# Fitting an antibody Fv to a DUF2188 domain-containing protein

The binder covers a surface of the DUF2188 domain-containing protein where a helix lies beside strands and loops, presenting a mixture of charged, polar and hydrophobic side chains. All structures and binding effects described here are computed estimates that await experimental confirmation.

Target sequence: MTKKNVHVVKSKSGDEWSVKTENSQKAYRNVSTQQEAIEIGKNVAKNNSSELLIHGVNGKIREKNSYGNDNNPPRG

Starting Fv: VH: EVQLVQSGAEVKKPGSSVKVSCKASGYFSSDEINHWVRQAPGQGLEWIGEIFPDDDFINYNQKFKDRATLTVDKSTSTAYMELSSLRSEDTAVYYCAREDGSEYGGWRQQIWGQGTLVTVSS VL: DIQMTQSPSSVSASVGDRVTITCKASQGIYNKAAWYQQKPGKSPKLLIYADSDIQSGVPSRFSDSGSGTDFTLTISSLQPEDFATYFCQQYRVFTWTFGGGTKVEIK

Structure prediction before any mutation:
């Protein structure tokens, strides 16, 4: 089963929070707050039946949430 | 001047399908998010869904998920909305709208097509 | 889904009047409300979004207020070209829900 995991990351410029899938060349959305990006990312992950990976300001994965199948055991 | 130009009005029988096109005329960013909205005569606006073509991400209003299909031909910058199993209640003007996904620029460049009347009658 | 309850459904007003239109969201949407104008036979036009960010070319007599669940569009001095139908919209997670509309008619 192929899934498109969703990342919430601080933008390279540091001005925005990006919601993007692993396979995308561009972010789906760029928004000013992490909270807003997380809400959008949850919807995308649910739509994709995949995981949402939330990165901290330092770029490290801070939280992982699964919205997909039960066969996706690793966290982080 | 950038415009979204939609295909012409259509008259359809119940049970058939319709496919409405929406093409950018002029210079426009190629990876915009495309929305579809309809308006039945004398009624309000109803969101059908959106498509982000860079990743083929499609987000449907749950009401339409089983009957609507959104696609984009990136080479022609043309978005399509297909609605199947038409009923008389689907008689409406169908609009496309385009925006980017950034708060800094996305909503400033929201552009709408002229609308396409689809009439479903027996 | 987040429902937007818009009131009034119509208002009869004269040129120069102050017109106020309200929307109530069924749940909190932060500042993610937008306002549209639609004239007969035309597509909707975005007026204001994201906590008073006004679309280019929109007259300054249009303003909004609110956050959370209660939102207001105000036209401070109605002009002849403002007779139209107005819609509120929520876009909290970029799914769109519109209010039922308010028709502003000449008295």
């Amino acid at each position: 089963m192929t899934k498109k995991n969703v990342h919430v990351v601080k933008s390279k410029s540091g001005d925005e929070w990006s919601v993007k899938t692993e396979n995308s060349q561009k972010a789906y959305r760029n928004v000013s707050t992490q909270q807003e990006a997380i809400e959008i990312g949850k919807n995308v992950a649910k739509n994709n039946s995949s995981e949402l990976l939330i990165h901290g300001v330092n770029g490290k994965i801070r939280e992982k949430n699964s919205y997909g199948n039960d066969n996706n055991p690793p966290r982080g | 001047e950038v415009q979204l130009v939609q295909s012409g009005a259509e008259v359809k029988k119940p049970g058939s399908s319709v496919k409405v096109s929406c093409k950018a005329s002029g210079y426009f960013s190629s990876d915009e998010i495309n929305h579809w909205v309809r308006q039945a005569p004398g009624q309000g606006l109803e969101w059908i869904g959106e498509i982000f073509p860079d990743d083929d991400f499609i987000n449907y209003n749950q009401k339409f998920k089983d009957r609507a299909t959104l696609t984009v031909d990136k080479s022609t910058s043309t978005a399509y909305m297909e609605l199947s199993s038409l009923r008389s209640e689907d008689t409406a003007v169908y609009y496309c709208a385009r925006e980017d996904g950034s708060e800094y620029g996305g909503w400033r460049q929201q552009i709408w097509g002229q609308g396409t009347l689809v009439t479903v009658s027996s | 889904d987040i429902q937007m309850t818009q009131s009034p459904s119509s208002v009869s007003a004269s040129v120069g009047d102050r017109v106020t239109i309200t929307c109530k969201a069924s749940q909190g949407i932060y500042n993610k409300a937008a306002w549209y104008q639609q004239k007969p036979g035309k597509s909707p036009k975005l007026l204001i979004y994201a906590d008073s960010d006004i679309q280019s070319g929109v007259p300054s007599r249009f303003s909004d207020s609110g956050s959370g669940t209660d939102f207001t569009l105000t036209i401070s001095s109605l002009q002849p070209e403002d007779f139209a139908t107005y819609f509120c919209q929520q876009y909290r997670v970029f799914t769109w829900t519109f209010g039922g509309g308010t028709k502003v008619e000449i008295k």

Binder residues are marked HC for the heavy chain or LC for the light chain, and unmarked residues belong to the target. Numbering runs sequentially along each chain. Each trial is compared with the parent sequence, meaning the best design so far.

## Trial 1: LC K32->R

The LC K32->R variant is set against the starting design, and its predicted binding is superior. In CDR-L1, lysine packs against target E36 and forms a salt bridge with it. Arginine keeps the bridge without the packing, while LC V93 gains contact with I40. The broad guanidinium group may meet the carboxylate in a geometry that seats the light chain better on the helix. This variant becomes the parent sequence.

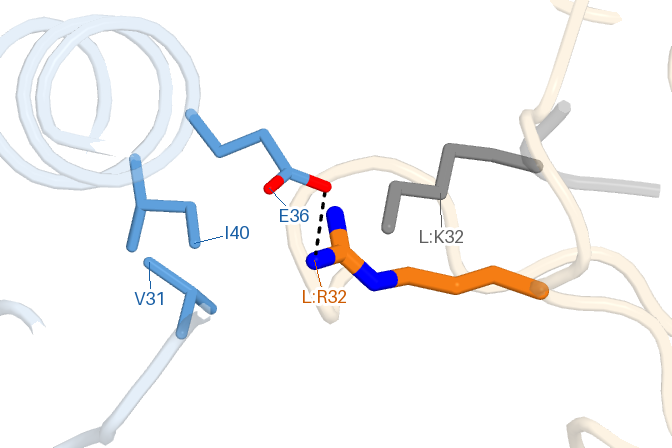
LC K32->R is shown near V31, E36 and I40, with the old side chain gray, the new one orange and the target residues blue. Only one of the repeated predictions is pictured each time, with dashes for its possible hydrogen bonds; the description keeps to bonds found in a majority of the models.

## Trial 2: HC F52->K

For HC F52->K, the computed result is a loss of binding relative to the parent sequence. The CDR-H2 phenylalanine lies against target K26, A27 and Y28, whereas lysine only grazes S24. A flexible, charged chain probably cannot substitute for the ring's flat packing surface. HC D55 gains a hydrogen bond to S24, but LC F94 loses contact with V31. Phenylalanine stays.

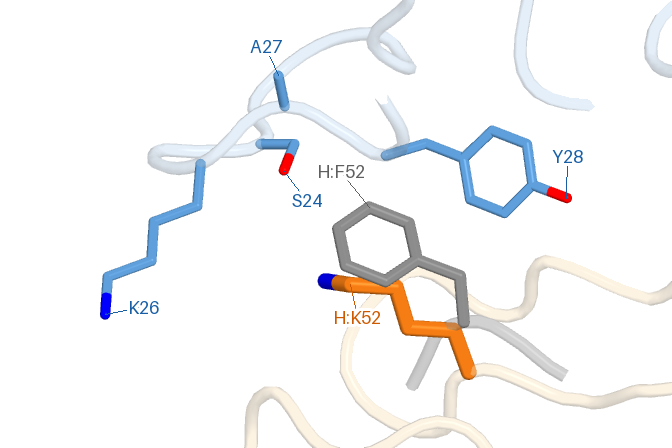
HC F52->K is shown with target S24, K26, A27 and Y28.

## Trial 3: HC D55->E

HC D55->E gives essentially no change in predicted binding. The CDR-H2 aspartate packs against target K4, forms a salt bridge with it and hydrogen-bonds to T21. The longer glutamate holds no stable contact, but neighboring HC D56 now packs against K4, which may compensate. The parent sequence keeps aspartate.

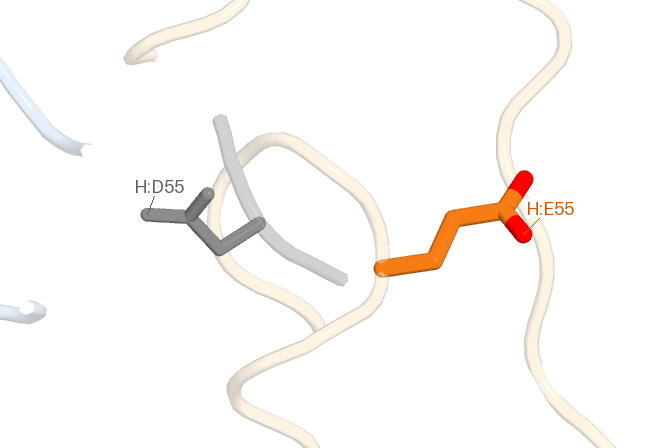
HC D55->E is shown with the old binder superimposed on the new pose.

## Trial 4: LC F94->T

Set against the parent sequence, LC F94->T is inferior in modelled binding. The CDR-L3 ring contacts target R29, V31 and I40, while threonine contacts Y28 and I40. Although HC Y104 picks up V31, the small, polar threonine probably fills the space between strand and helix less well. The replacement is dropped.

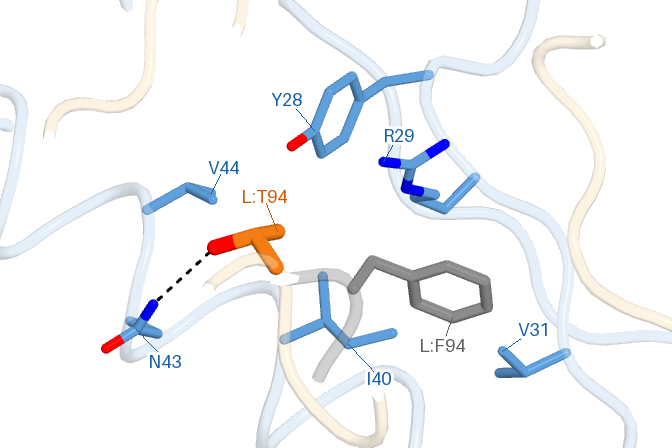
LC F94->T is shown among target Y28, R29, V31, I40, N43 and V44.

## Trial 5: HC E50->S

When binding is computed for HC E50->S, the result is a large loss. This CDR-H2 glutamate packs against and hydrogen-bonds to target Y28, and it forms a salt bridge with R29. Short, neutral serine does none of this. The salt bridge from HC E99 to R29 and the packing of HC I33 on Y28 also disappear, suggesting that the glutamate organizes a wider network. New hydrogen bonds elsewhere do not make up the difference, and glutamate stays.

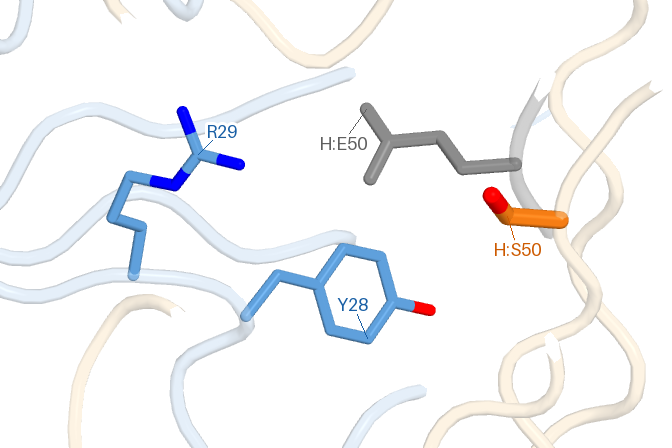
HC E50->S is shown beside target Y28 and R29.

## Trial 6: LC F94->Y

LC F94->Y leaves predicted binding about the same. Tyrosine rests against target R29, V31 and I40, just as phenylalanine does. Taken with the threonine result, this suggests that the ring is what matters and that an added hydroxyl is merely tolerated. The parent sequence is unchanged.

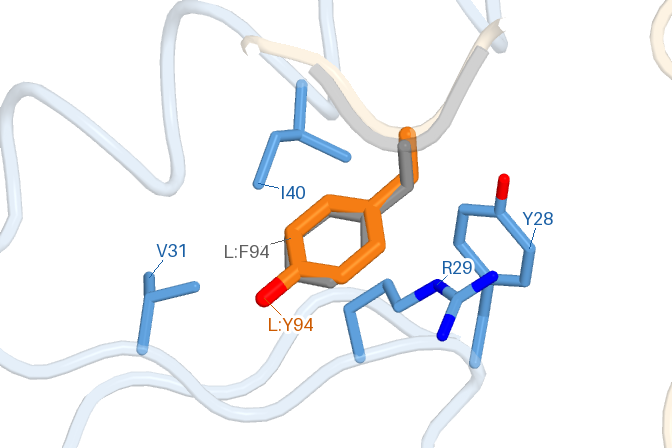
LC F94->Y is shown with target Y28, R29, V31 and I40.

## Trial 7: HC E32->Y, HC F52->Y and LC Y30->S

The variant with HC E32->Y, HC F52->Y and LC Y30->S is set against the parent sequence, and its predicted binding is far inferior. HC position 32, in CDR-H1, has no lasting target contact with either side chain. HC Y52 keeps the packing on Y28 but gives up K26 and A27. In CDR-L1, serine loses the tyrosine's packing on E36 and its hydrogen bond to E39. Either loss could matter, but the effects cannot be separated. No replacement is kept.

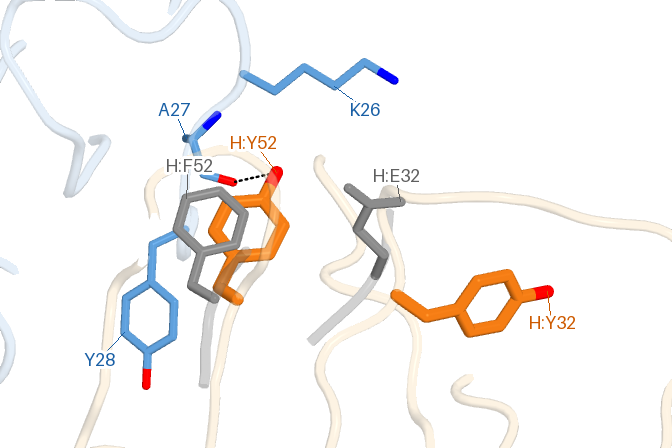
HC F52->Y and HC E32->Y are shown with target K26, A27 and Y28.

## Trial 8: LC R32->Y

For LC R32->Y, modelled binding shows a large loss relative to the parent sequence. Tyrosine still reaches target E36, but packing and a hydrogen bond take the place of the salt bridge. Nearby, LC V93 leaves I40, and LC F94 loses R29 while gaining N43 and V44. Since lysine and arginine both pair with E36, the missing positive charge is a likely cause. Arginine stays.

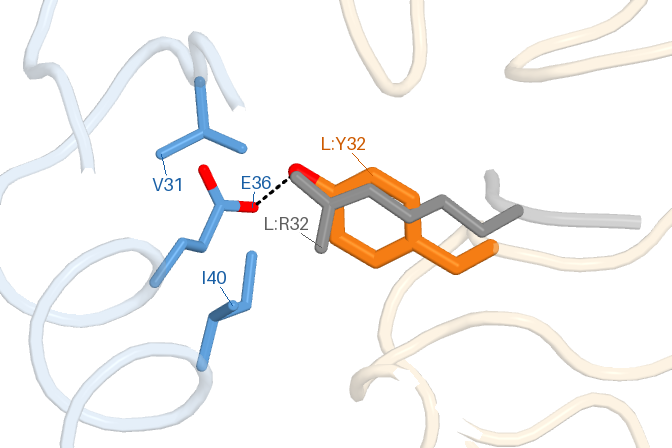
LC R32->Y is shown near target V31, E36 and I40.

## Trial 9: HC S30->T, HC I33->F and LC F94->T

Together, HC S30->T, HC I33->F and LC F94->T give a far worse predicted binder. In the parent's CDR-H1, HC S30 brushes target K26 and HC I33 packs against Y28, while in the light chain LC F94 covers R29, V31 and I40. The variant cannot be placed reliably on the target, so no new contacts can explain the result. LC F94->T is unfavorable alone, but the share of the other replacements is unknown. All are dropped.

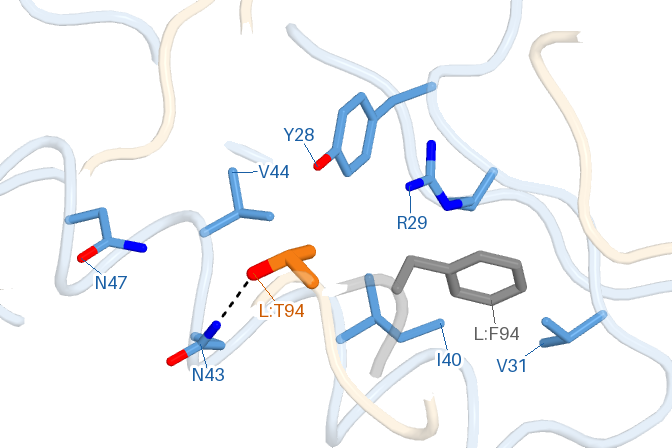
LC F94->T is shown with target residues including Y28, R29, V31 and I40.

## Trial 10: HC E32->D

Compared with the parent sequence, HC E32->D is inferior in computed binding. Glutamate makes no persistent target contact, whereas the shorter aspartate forms a salt bridge with K26. The contacts therefore do not explain the outcome, and an added salt bridge is no guarantee of improvement. Glutamate stays.

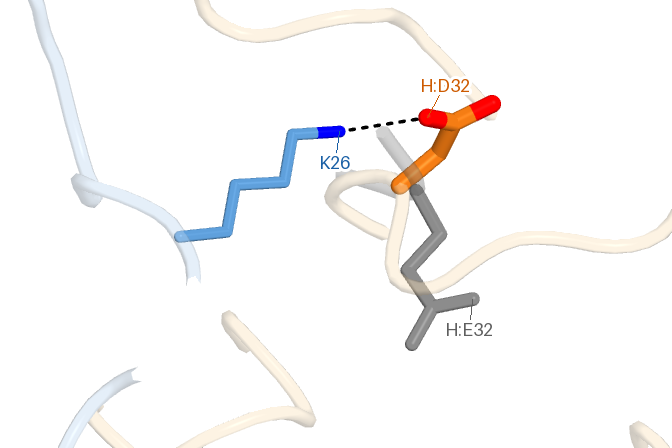
HC E32->D is shown beside target K26.

## Trial 11: HC D54->I, HC Y104->L and LC R92->S

For HC D54->I, HC Y104->L and LC R92->S together, the predicted result is a gain in binding over the parent sequence. In CDR-H2, aspartate's contact with target S24 gives way to isoleucine packing against K26. In CDR-H3, tyrosine lies against E16, whereas leucine packs against R29 and V31 and makes a backbone-to-backbone hydrogen bond with N30. HC S102 gains a similar bond to N30. In CDR-L3, serine gives up arginine's salt bridge with E39.

Elsewhere, HC N59 trades N47 for V44 and N48, LC V93 loses I40, and LC F94 loses R29. Backbone pairing along the target strand and new nonpolar packing plausibly outweigh the losses, though no single replacement can be credited. This variant becomes the parent sequence.

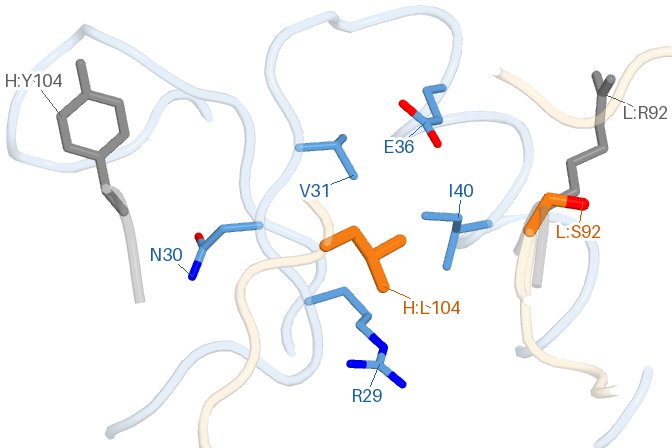
HC Y104->L and LC R92->S are shown with target R29, N30, V31, E36 and I40, with the old binder superimposed on the new pose.

## Trial 12: HC D31->Y

HC D31->Y gives a far worse binder in the prediction. The CDR-H1 aspartate both packs against target K26 and pairs with its charge, while tyrosine keeps only the packing. HC D55 also loses contacts with K4, and HC F57 leaves N48. HC D100 forms its own salt bridge with K26, but this apparently cannot substitute for the original arrangement. Aspartate stays.

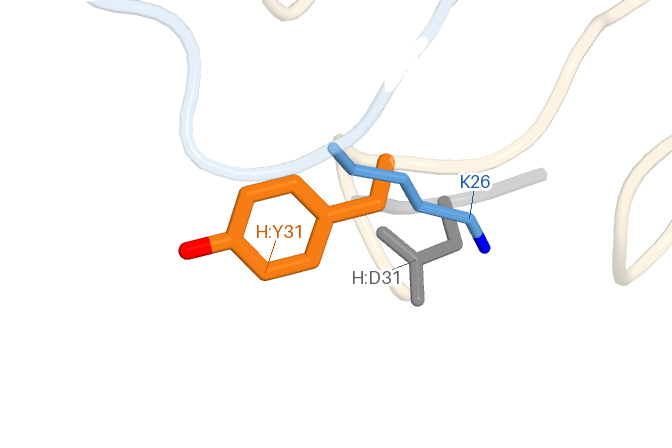
HC D31->Y is shown beside target K26.

## Trial 13: HC F52->Y, HC F57->L and HC S102->P

The variant with HC F52->Y, HC F57->L and HC S102->P is set against the parent sequence, and its modelled binding is inferior. HC Y52 keeps target Y28 and hydrogen-bonds to the A27 backbone, but no longer packs against K26 or A27. In CDR-H2, the smaller HC L57 retains T21, Y28 and V44 while losing V6 and N48. HC P102 lies against A27 and Y28, giving up serine's packing on R29 and hydrogen bonds to N30. Proline lacks both a hydroxyl and a backbone NH, which may contribute, but its effect is not isolated. None is kept.

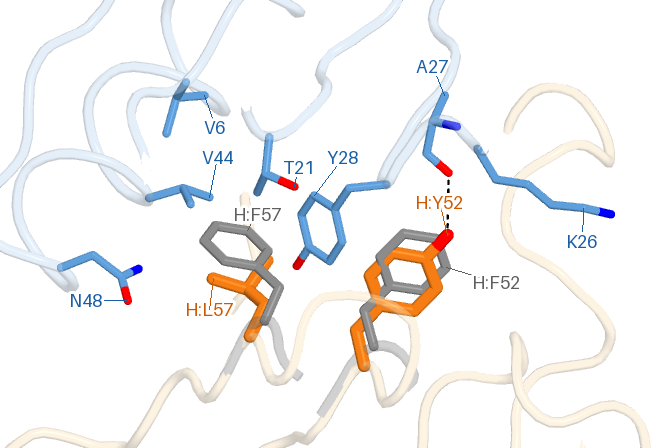
HC F57->L and HC F52->Y are shown with target V6, T21, K26, A27, Y28, V44 and N48.

## Trial 14: HC L104->G

When binding is computed for HC L104->G, the result is a large loss. Glycine only skims target E16 and N30, and both the packing on R29 and V31 and the backbone bond to N30 disappear. Glycine is chemically able to make that bond, so the leucine side chain probably helps hold the loop in position. Contacts from HC F57, HC N59 and HC Y60 are lost too. Leucine stays.

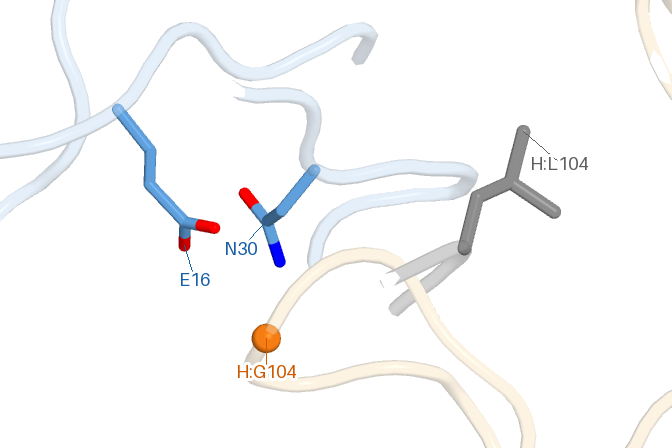
HC L104->G is shown near target E16 and N30, with the old binder superimposed on the new pose.

## Trial 15: LC R32->Y

LC R32->Y, now made in the updated parent sequence, gives a far worse predicted binder. Neutral tyrosine cannot reproduce arginine's salt bridge with target E36, and the variant's placement is too uncertain to assign new contacts. The outcome agrees with trial 8 and again suggests a need for positive charge here. Arginine stays.

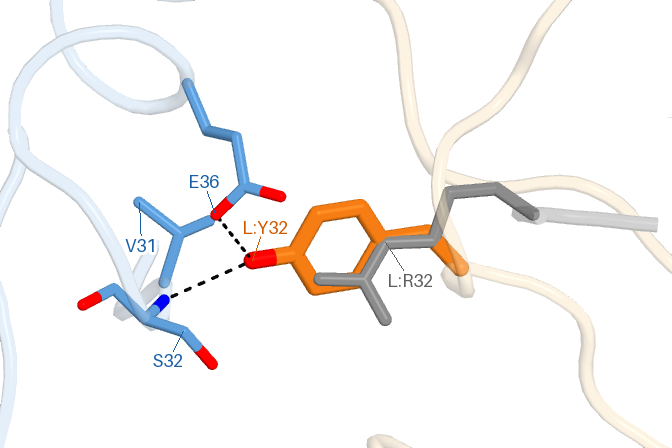
LC R32->Y is shown with target V31, S32 and E36.

## Trial 16: HC E103->S, LC R32->Y and LC V93->L

Set against the parent sequence, the variant with HC E103->S, LC R32->Y and LC V93->L is far inferior in predicted binding. In CDR-H3, serine removes a negative charge close to target E16 and only brushes E16 and N30. In CDR-L3, leucine keeps valine's packing on E39 but exchanges packing on N43 for a backbone hydrogen bond. LC Y32 packs against and hydrogen-bonds to E36, without a salt bridge. That replacement alone causes a large predicted loss, so it may mask any effect of the others. None is kept.

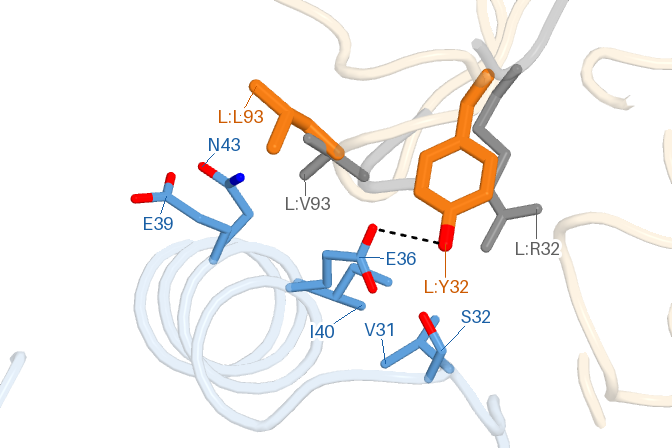
LC V93->L and LC R32->Y are shown with target V31, S32, E36, E39, I40 and N43.

## The resulting design

The best design comes from trial 11 and carries LC K32->R, HC D54->I, HC Y104->L and LC R92->S. It is predicted to bind far better than the starting Fv, with moderate confidence in the modelled interface.

Final Fv: VH: EVQLVQSGAEVKKPGSSVKVSCKASGYFSSDEINHWVRQAPGQGLEWIGEIFPIDDFINYNQKFKDRATLTVDKSTSTAYMELSSLRSEDTAVYYCAREDGSELGGWRQQIWGQGTLVTVSS VL: DIQMTQSPSSVSASVGDRVTITCKASQGIYNRAAWYQQKPGKSPKLLIYADSDIQSGVPSRFSDSGSGTDFTLTISSLQPEDFATYFCQQYSVFTWTFGGGTKVEIK

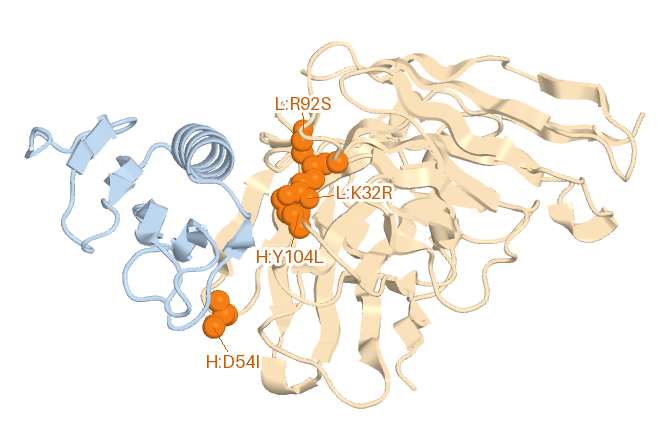
The final complex is shown with the target pale blue, the binder pale orange and the side chains that differ from the start as orange spheres.

## What this target wants from a binder

The predictions favor complementary charges at particular sites: acidic HC D31 facing target K26, acidic HC E50 engaging Y28 and R29, and arginine at LC position 32 facing E36. They also favor hydrophobic packing, with HC F52 across K26, A27 and Y28, and HC L104 on R29 and V31, where CDR-H3 pairs with the N30 backbone. LC position 94 appears to suit an aromatic ring, which in the final model lies against N43, V44 and N47. HC F57 packs broadly as well, although its contribution is never tested alone.

The same predictions argue against neutralizing those key charges, placing lysine at HC position 52, or shrinking HC L104 or LC F94. Not every salt bridge appears equally valuable: the one from HC D55 can go with little predicted effect, the best design does without the one from LC R92, and the one gained by HC E32->D accompanies weaker predicted binding.